The target is a bacterial antidote protein of the HigA family, the antitoxin half of a toxin-antitoxin module. The site is mostly helical, with a hydrophobic patch of methionine, phenylalanine and leucine side chains and several charged residues nearby. The binder is a nanobody. All the structures and binding effects described here are computed, and none has been measured.

Target sequence: MPGKSKSRTTTSRGVVRRLPKKRPPTHPGEMLLEEFLQPMGISQSAFAQRLGVSYPRLNEIVNGHRSVTPDTALRLAQVLGMSADFWLGLQQDWDLWQAMHGDGAEEISRLEPIVHGGT

Starting nanobody: EVQLVESGGGTVQPGGSLRLSCEVSGTGISIINLGWDRQAPGKQRELVATINSVGTTNYADSVKGRFAISRDKDKNTVYLEMNNLKPEDTAVYYCDVLYFDGRLRRVLRSWGQGTQVTVSS

Predicted structure:
């Protein structure tokens, strides 16, 4: 039986759909807090020290106010064993969703695709 | 895609022991969390135990001290050692995998078909 795509929820099951139109994907900071820091019982201060980053930098990532950069993704991959591609992928999905639902989205939707041949 | 193969269920007397295993396979996947859920007749599915990518374990209160979850570091196989089994542990036990699918670029959760554990009173 192949694996199934399921929505991620806190009640009955967790499935994260790529780019759902009606709600945002999981921010990498939320993933870090809920699936790693909380189960490990490690404080953000202690974890920041383990990553070699400042506490404010980590706190802002956890709260969704700062992006995971490639440098941060590599540090997370080293410490937690999840790949940098995993962390950057979550950030990419979040950034795209924000852009698709942000102030510039209407202007973008009005751009004309380049087409070949006559009208 | 992910495939889950569960084994180790069966019937035991109260106080007995069983070891469940689940082999997780798939190309381009990264395991975030592995675990076991169970569902007894007429009850809702409940979380039993989990283990994450750095080896942190968590247990339902009803099984603490009796069950032990572990993972084979060389492959994606998770085990549940169940000791001092009680009639209330009778249920279908499901392997539970939270993973990142690199091809789909999605975090997904999947369950196996389940394996029956029966503790006869």
């Amino acid at each position: 039986m192949p694996g199934k795509s399921k929505s991620r929820t806190t009640t009955s099951r967790g499935v994260v759909r790529r780019l759902p139109k009606k709600r945002p994907p999981t921010h990498p900071g939320e993933m870090l807090l809920e699936e790693f820091l909380q189960p490990m019982g490690i404080s953000q201060s202690a974890f920041a020290q383990r990553l070699g980053v400042s506490y404010p930098r980590l706190n802002e990532i956890v709260n969704g106010h700062r992006s995971v950069t490639p440098d941060t993704a590599l540090r997370l991959a080293q410490v937690l064993g999840m790949s940098a591609d995993f962390w950057l992928g979550l950030q990419q999905d979040w950034d795209l969703w924000q852009a698709m639902h942000g102030d510039g989205a209407e202007e973008i939707s009005r751009l004309e695709p380049i087409v070949h041949g006559g009208t | 895609e992910v495939q889950l193969v569960e084994s180790g269920g069966g019937t035991v007397q109260p106080g007995g022991s069983l070891r469940l295993s689940c082999e997780v396979s798939g190309t381009g996947i990264s395991i975030i969390n592995l675990g076991w859920d169970r569902q007894a007749p007429g009850k809702q599915r409940e979380l039993v135990a989990t283990i994450n990518s750095v080896g942190t374990t968590n247990y339902a209160d009803s099984v603490k001290g009796r069950f032990a979850i572990s993972r084979d570091k060389d492959k994606n196989t998770v085990y549940l050692e169940m000791n001092n089994l009680k009639p209330e542990d009778t249920a279908v036990y499901y392997c539970d995998v939270l993973y990142f699918d690199g091809r789909l670029r999605r975090v997904l959760r999947s369950w196996g078909q389940g394996t029956q554990v029966t503790v006869s009173s």

Residues are numbered sequentially along each chain, not by an antibody scheme. Each mutant is built on and compared with the baseline, the best design so far.

Does G102Y improve binding? The binder's G102, in CDR3, has no lasting contact with the target. Yes, the prediction is an improvement, and this mutant becomes the baseline. The nanobody shifts, and Y102 lies against the target's F86 and hydrogen bonds to its backbone. The gain probably comes from putting a ring and a hydroxyl where glycine offers no side chain.

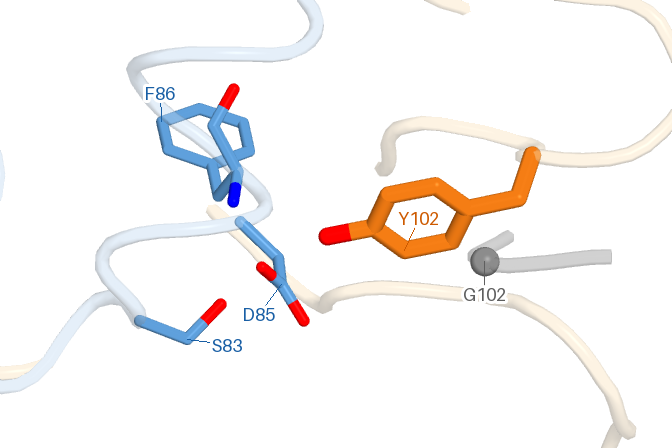
G102Y beside the target's S83, D85 and F86, with the old residue in gray, the new one in orange and target residues in blue. Here and below, any dashes link polar atoms that lie close in one sampled model; the discussion ignores those that don't recur across predictions.

How does N33S rate, given that the binder's N33 in CDR1 hydrogen bonds to the target's E35? Most likely neutral for predicted binding, so the baseline stands. The shorter serine only grazes E35 in an adjusted pose, which suggests that the hydrogen bond contributes little overall.

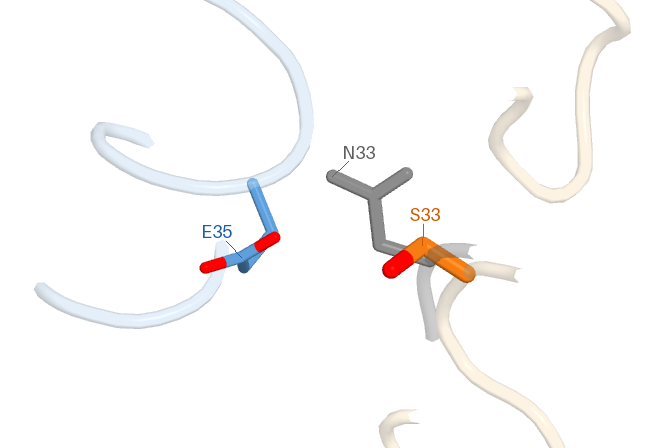
N33S next to the target's E35.

Where does S30G/V54T/R106H rank against the baseline? The binder's S30 in CDR1 brushes the target's M82 and F86, V54 in CDR2 rests on the target's M40 and L80, and R106 in CDR3 has no regular partner. The mutant is predicted to rank below the baseline and is dropped.

The pose moves, leaving G30 faintly touching M82 and T54 on L80 without M40. H106 gains a hydrogen bond to the target's D93, but the binder's Y102 loses its bond to the F86 backbone. A polar threonine may suit the hydrophobic patch less well than valine, though the three effects cannot be separated.

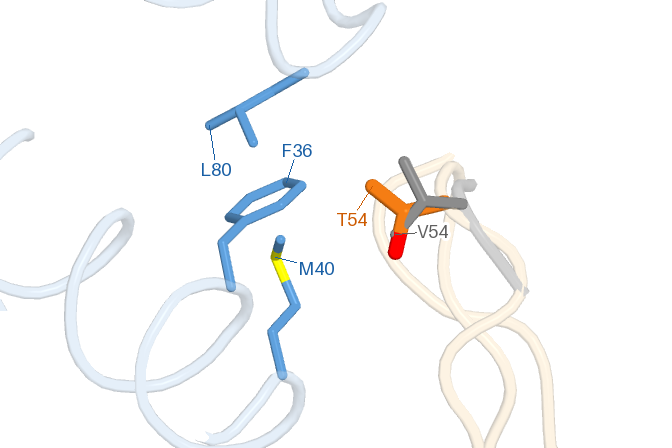
V54T among the target's F36, M40 and L80, with the old binder overlaid on the new pose.

Is V54F/N58V/V107L an improvement? In the binder's CDR2, V54 contacts the target's M40 and L80, and N58 just reaches its P39, while V107 in CDR3 sits against the target's M31. No, this is a large predicted regression, and it is discarded. No reliable bound arrangement emerges, so there are no new contacts to read. Crowding by the larger side chains at 54 or 107 is one possibility.

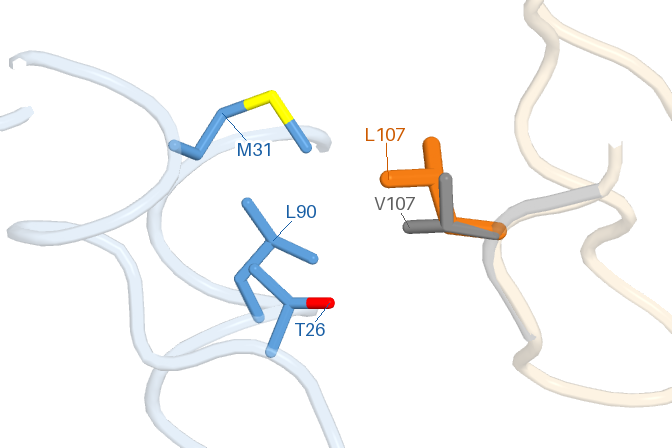
V107L laid onto the earlier design's pose, near the target's T26, M31 and L90.

What rating does N52W/L98W/V107Y earn? The binder's N52 in CDR2 lightly touches the target's E35, F36 and M40, and in CDR3, L98 leans on the target's E35 and V107 on its M31. The change is predicted to be very harmful and is not kept. Again the nanobody cannot be placed with confidence. Three bulky aromatics may be more than this surface can accommodate, but none can be blamed individually.

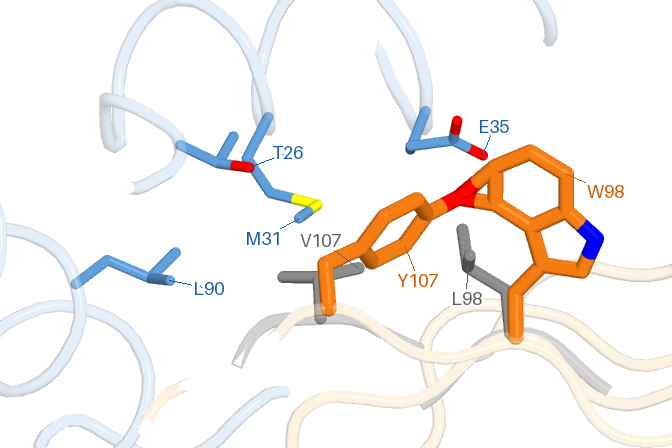
V107Y and L98W laid onto the earlier design's pose, with the target's T26, M31, E35 and L90.

How does V107L rank by itself, replacing only the binder valine that meets the target's M31? Far below the baseline in predicted binding, so valine stays. With no dependable pose, contacts cannot explain the drop, but the longer leucine plausibly overfills a space that suits compact, beta-branched valine. This substitution alone could account for the poor showing of V54F/N58V/V107L, which leaves the effects of the other two unknown.

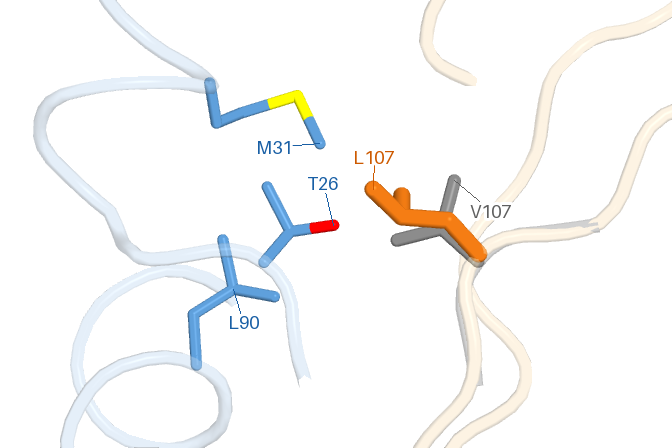
The single substitution V107L on the earlier design's pose, beside the target's T26, M31 and L90.

Does L98Y improve binding, with tyrosine replacing the binder leucine that rests on the target's E35? No, the computed result is a severe regression, and leucine is retained. The mutant has no trustworthy pose. The larger ring may be hard to fit as this particular baseline sits on the target, although there are no contacts to confirm that.

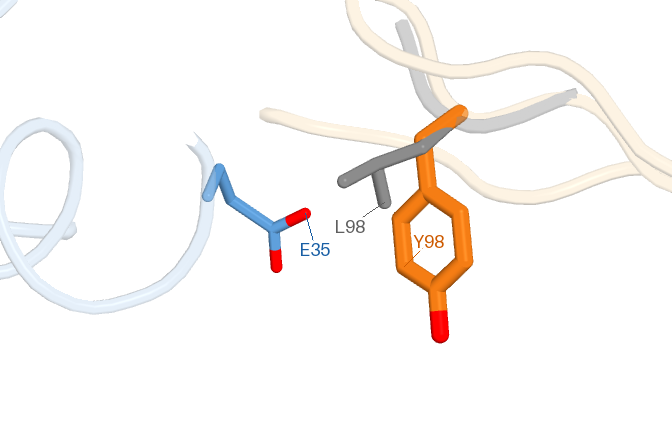
L98Y on the earlier design's pose, next to the target's E35.

How should we rate T56A, at a CDR2 position where the binder's threonine lies against the target's P39 and M40? Probably neutral, according to the prediction, and the baseline is unchanged. The nanobody moves, but alanine touches the same two residues. Both are nonpolar, so the threonine hydroxyl seems to add little here.

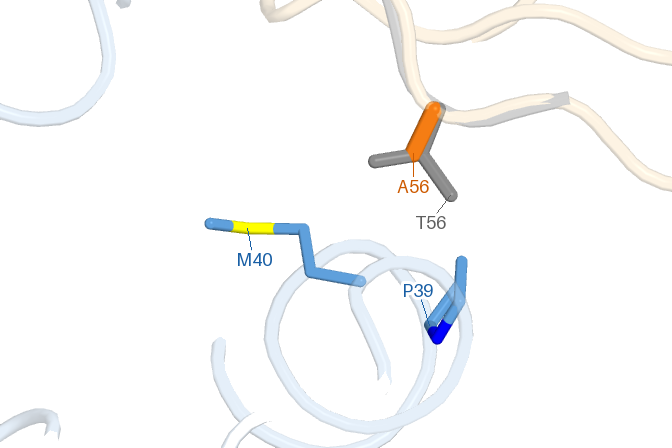
T56A by the target's P39 and M40, with the old binder overlaid on the new pose.

Where does F100V rank? The binder's F100, in CDR3, nestles against the target's F86 and L90. Predicted binding falls far below the baseline, and the mutant is set aside. No convincing complex is found. Valine is still hydrophobic, so the likely loss is the reach and broad face of the aromatic ring.

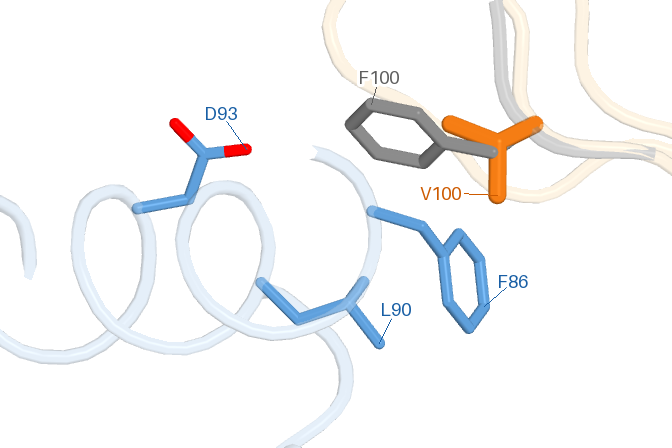
F100V laid onto the earlier design's pose, with the target's F86, L90 and D93.

Does N33S/S53A/T56W improve on the baseline? The binder's N33 hydrogen bonds to the target's E35. In CDR2, S53 bonds to the backbone of the target's L80 and touches its M82, while T56 contacts the target's P39 and M40. Yes, binding is predicted to improve, and all three substitutions enter the baseline.

In the new pose, S33 skims E35, A53 fits against the target's F36 and M82, and W56 lies on M40 and hydrogen bonds to the P39 backbone. The gain comes even though the binder's Y102 loses both its bond and its packing with the target's F86. Alanine suits a nonpolar neighborhood, and tryptophan offers a wide surface along with an NH donor. Since N33S alone is neutral, the CDR2 pair is a plausible source, but neither member is tested separately.

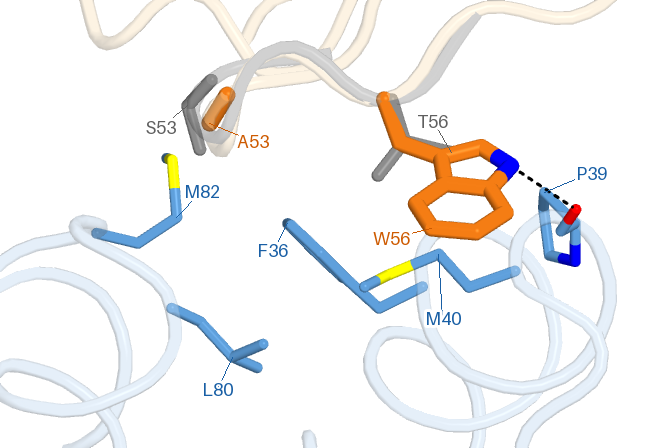
S53A and T56W among the target's F36, P39, M40, L80 and M82, with the old binder overlaid on the new pose.

How does F100Y rate, adding a hydroxyl to the binder ring that contacts the target's F86 and L90? Most likely beneficial for predicted binding, and it is carried forward. Y100 keeps both contacts and hydrogen bonds to the target's D93. As the pose adjusts, the binder's Y102 regains its packing and backbone bond at F86, and its V54 trades the target's M40 for F36. Taken with F100V, this suggests that the position needs a ring and has room for a polar tip, though the restored contacts may help too.

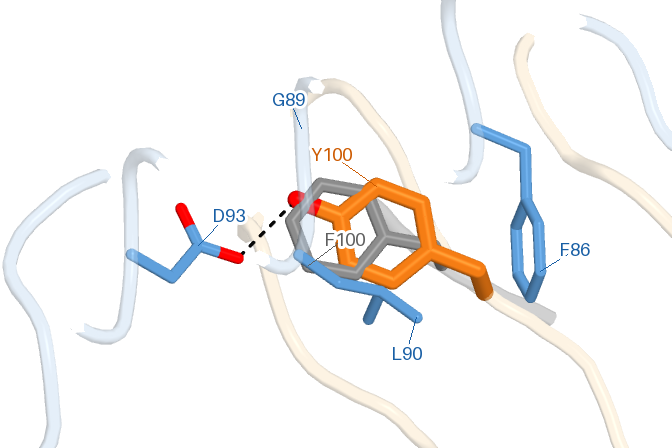
F100Y with the target's F86, G89, L90 and D93.

How does L98Y rank on the present baseline, where the binder's L98 still leans on the target's E35? Level with it in predicted binding, so leucine remains. The pose shifts, and Y98 touches the target's M31 as well as E35. The substitution that is so damaging on the earlier baseline is tolerated here, perhaps because the intervening changes seat the nanobody differently. A verdict on one background need not transfer to another.

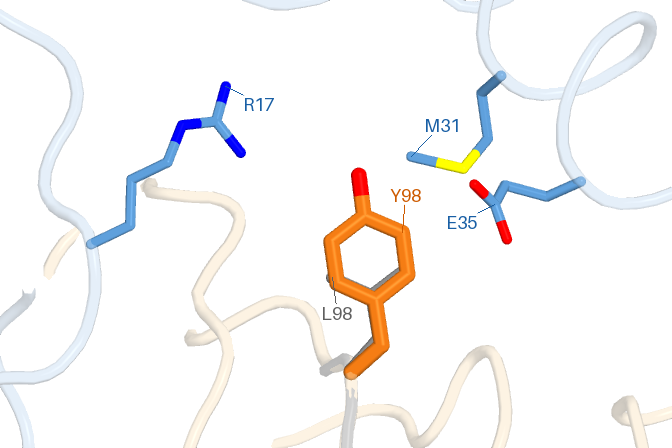
L98Y near the target's R17, M31 and E35, with the old binder overlaid on the new pose.

Is R105H an improvement? The binder's R105, in CDR3, hydrogen bonds to the target's Q92 and G89 backbone, and lies against its D93 in a salt bridge. No, predicted binding is neither better nor worse, and arginine stays. H105 touches and hydrogen bonds to D93, while in the altered pose the binder's Y100 picks up packing and a backbone bond at G89. These replacements may offset what arginine provides.

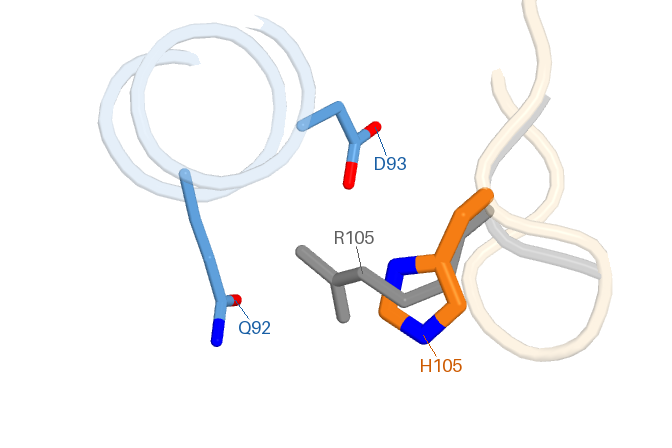
R105H beside the target's Q92 and D93, with the old binder overlaid on the new pose.

What is the verdict on Y102F? The binder's Y102 rests on the target's F86 and bonds to its backbone. The predicted effect is most likely neutral, and the baseline keeps tyrosine. F102 loses the hydrogen bond but contacts the target's D85 and F86, and a shift brings the binder's R106 against the target's L19. The ring therefore seems to matter more than the hydroxyl at 102.

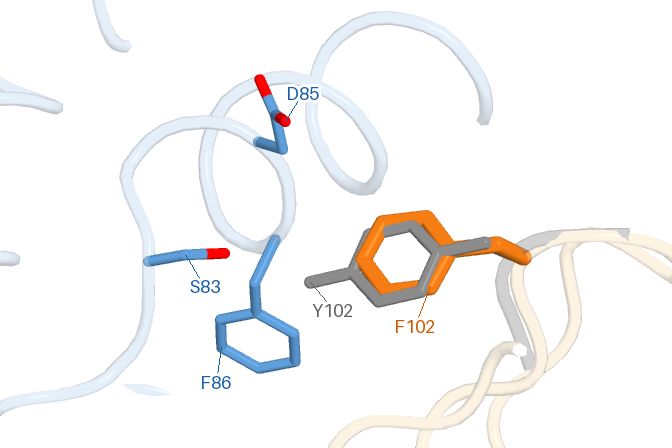
Y102F by the target's S83, D85 and F86, with the old binder overlaid on the new pose.

Where does R103S rank, replacing a binder arginine in CDR3 that has no consistent partner on the target? Level with the baseline in the prediction, so it is not adopted. Serine finds no partner either, although the pose moves and the binder's V54 recovers contact with the target's M40. The side chain at 103 appears to matter little.

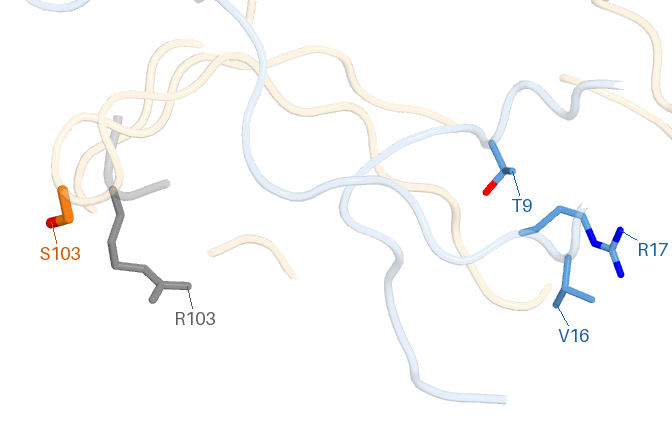
R103S with the target's T9, V16 and R17.

Does R106I improve binding? The binder's R106 sits close to the target's R23, another positive charge. No, computed binding is about the same, and the baseline holds. In a shifted pose, I106 lies against the target's R18. Removing the like-charge pairing brings no clear gain, perhaps because flexible arginines screened by water repel each other only weakly.

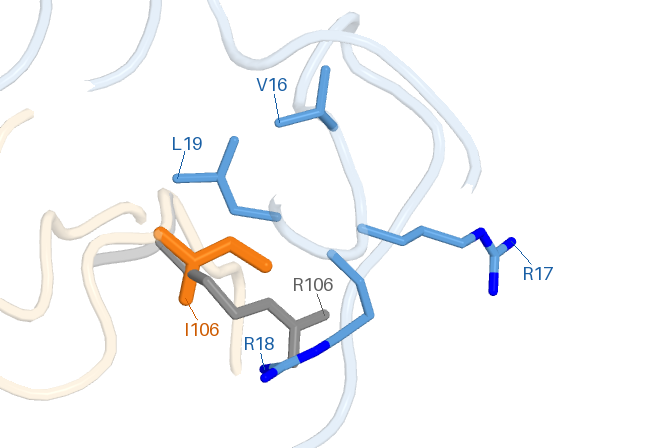
R106I near the target's V16, R17, R18 and L19, with the old binder overlaid on the new pose.

The best design overall is N33S/S53A/T56W/F100Y/G102Y. It is predicted to bind far better than the starting nanobody, and its interface is modelled with confidence.

Final sequence: EVQLVESGGGTVQPGGSLRLSCEVSGTGISIISLGWDRQAPGKQRELVATINAVGWTNYADSVKGRFAISRDKDKNTVYLEMNNLKPEDTAVYYCDVLYYDYRLRRVLRSWGQGTQVTVSS

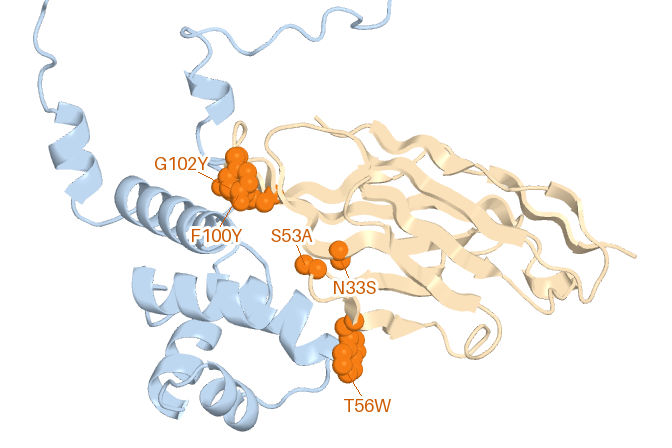
The whole final complex, with the target in pale blue, the binder in pale orange and side chains that differ from the start as orange spheres.

Against this target, the predictions favor aromatic rings in CDR3 around the target's F86. Binder position 100 does best with tyrosine, which covers the target's F86 and L90 and reaches its D93, while position 102 accepts tyrosine or phenylalanine. In CDR2, they favor a small alanine at 53, valine at 54 and tryptophan at 56, a combination that meets the target's F36, M40, L80 and M82 and bonds to its P39 backbone. The binder's I32, never varied, also sits on the hydrophobic patch.

The predictions also favor keeping a compact valine at binder position 107, against the target's M31. Leucine is the safer choice at 98, where tolerance for tyrosine depends on the rest of the design. Binder positions 33, 103, 105 and 106 each accept a substitution with little predicted effect, even when a hydrogen bond or salt bridge is lost. The changes to avoid are removing the ring at 100, enlarging 107, and adding bulk at several interface positions at once.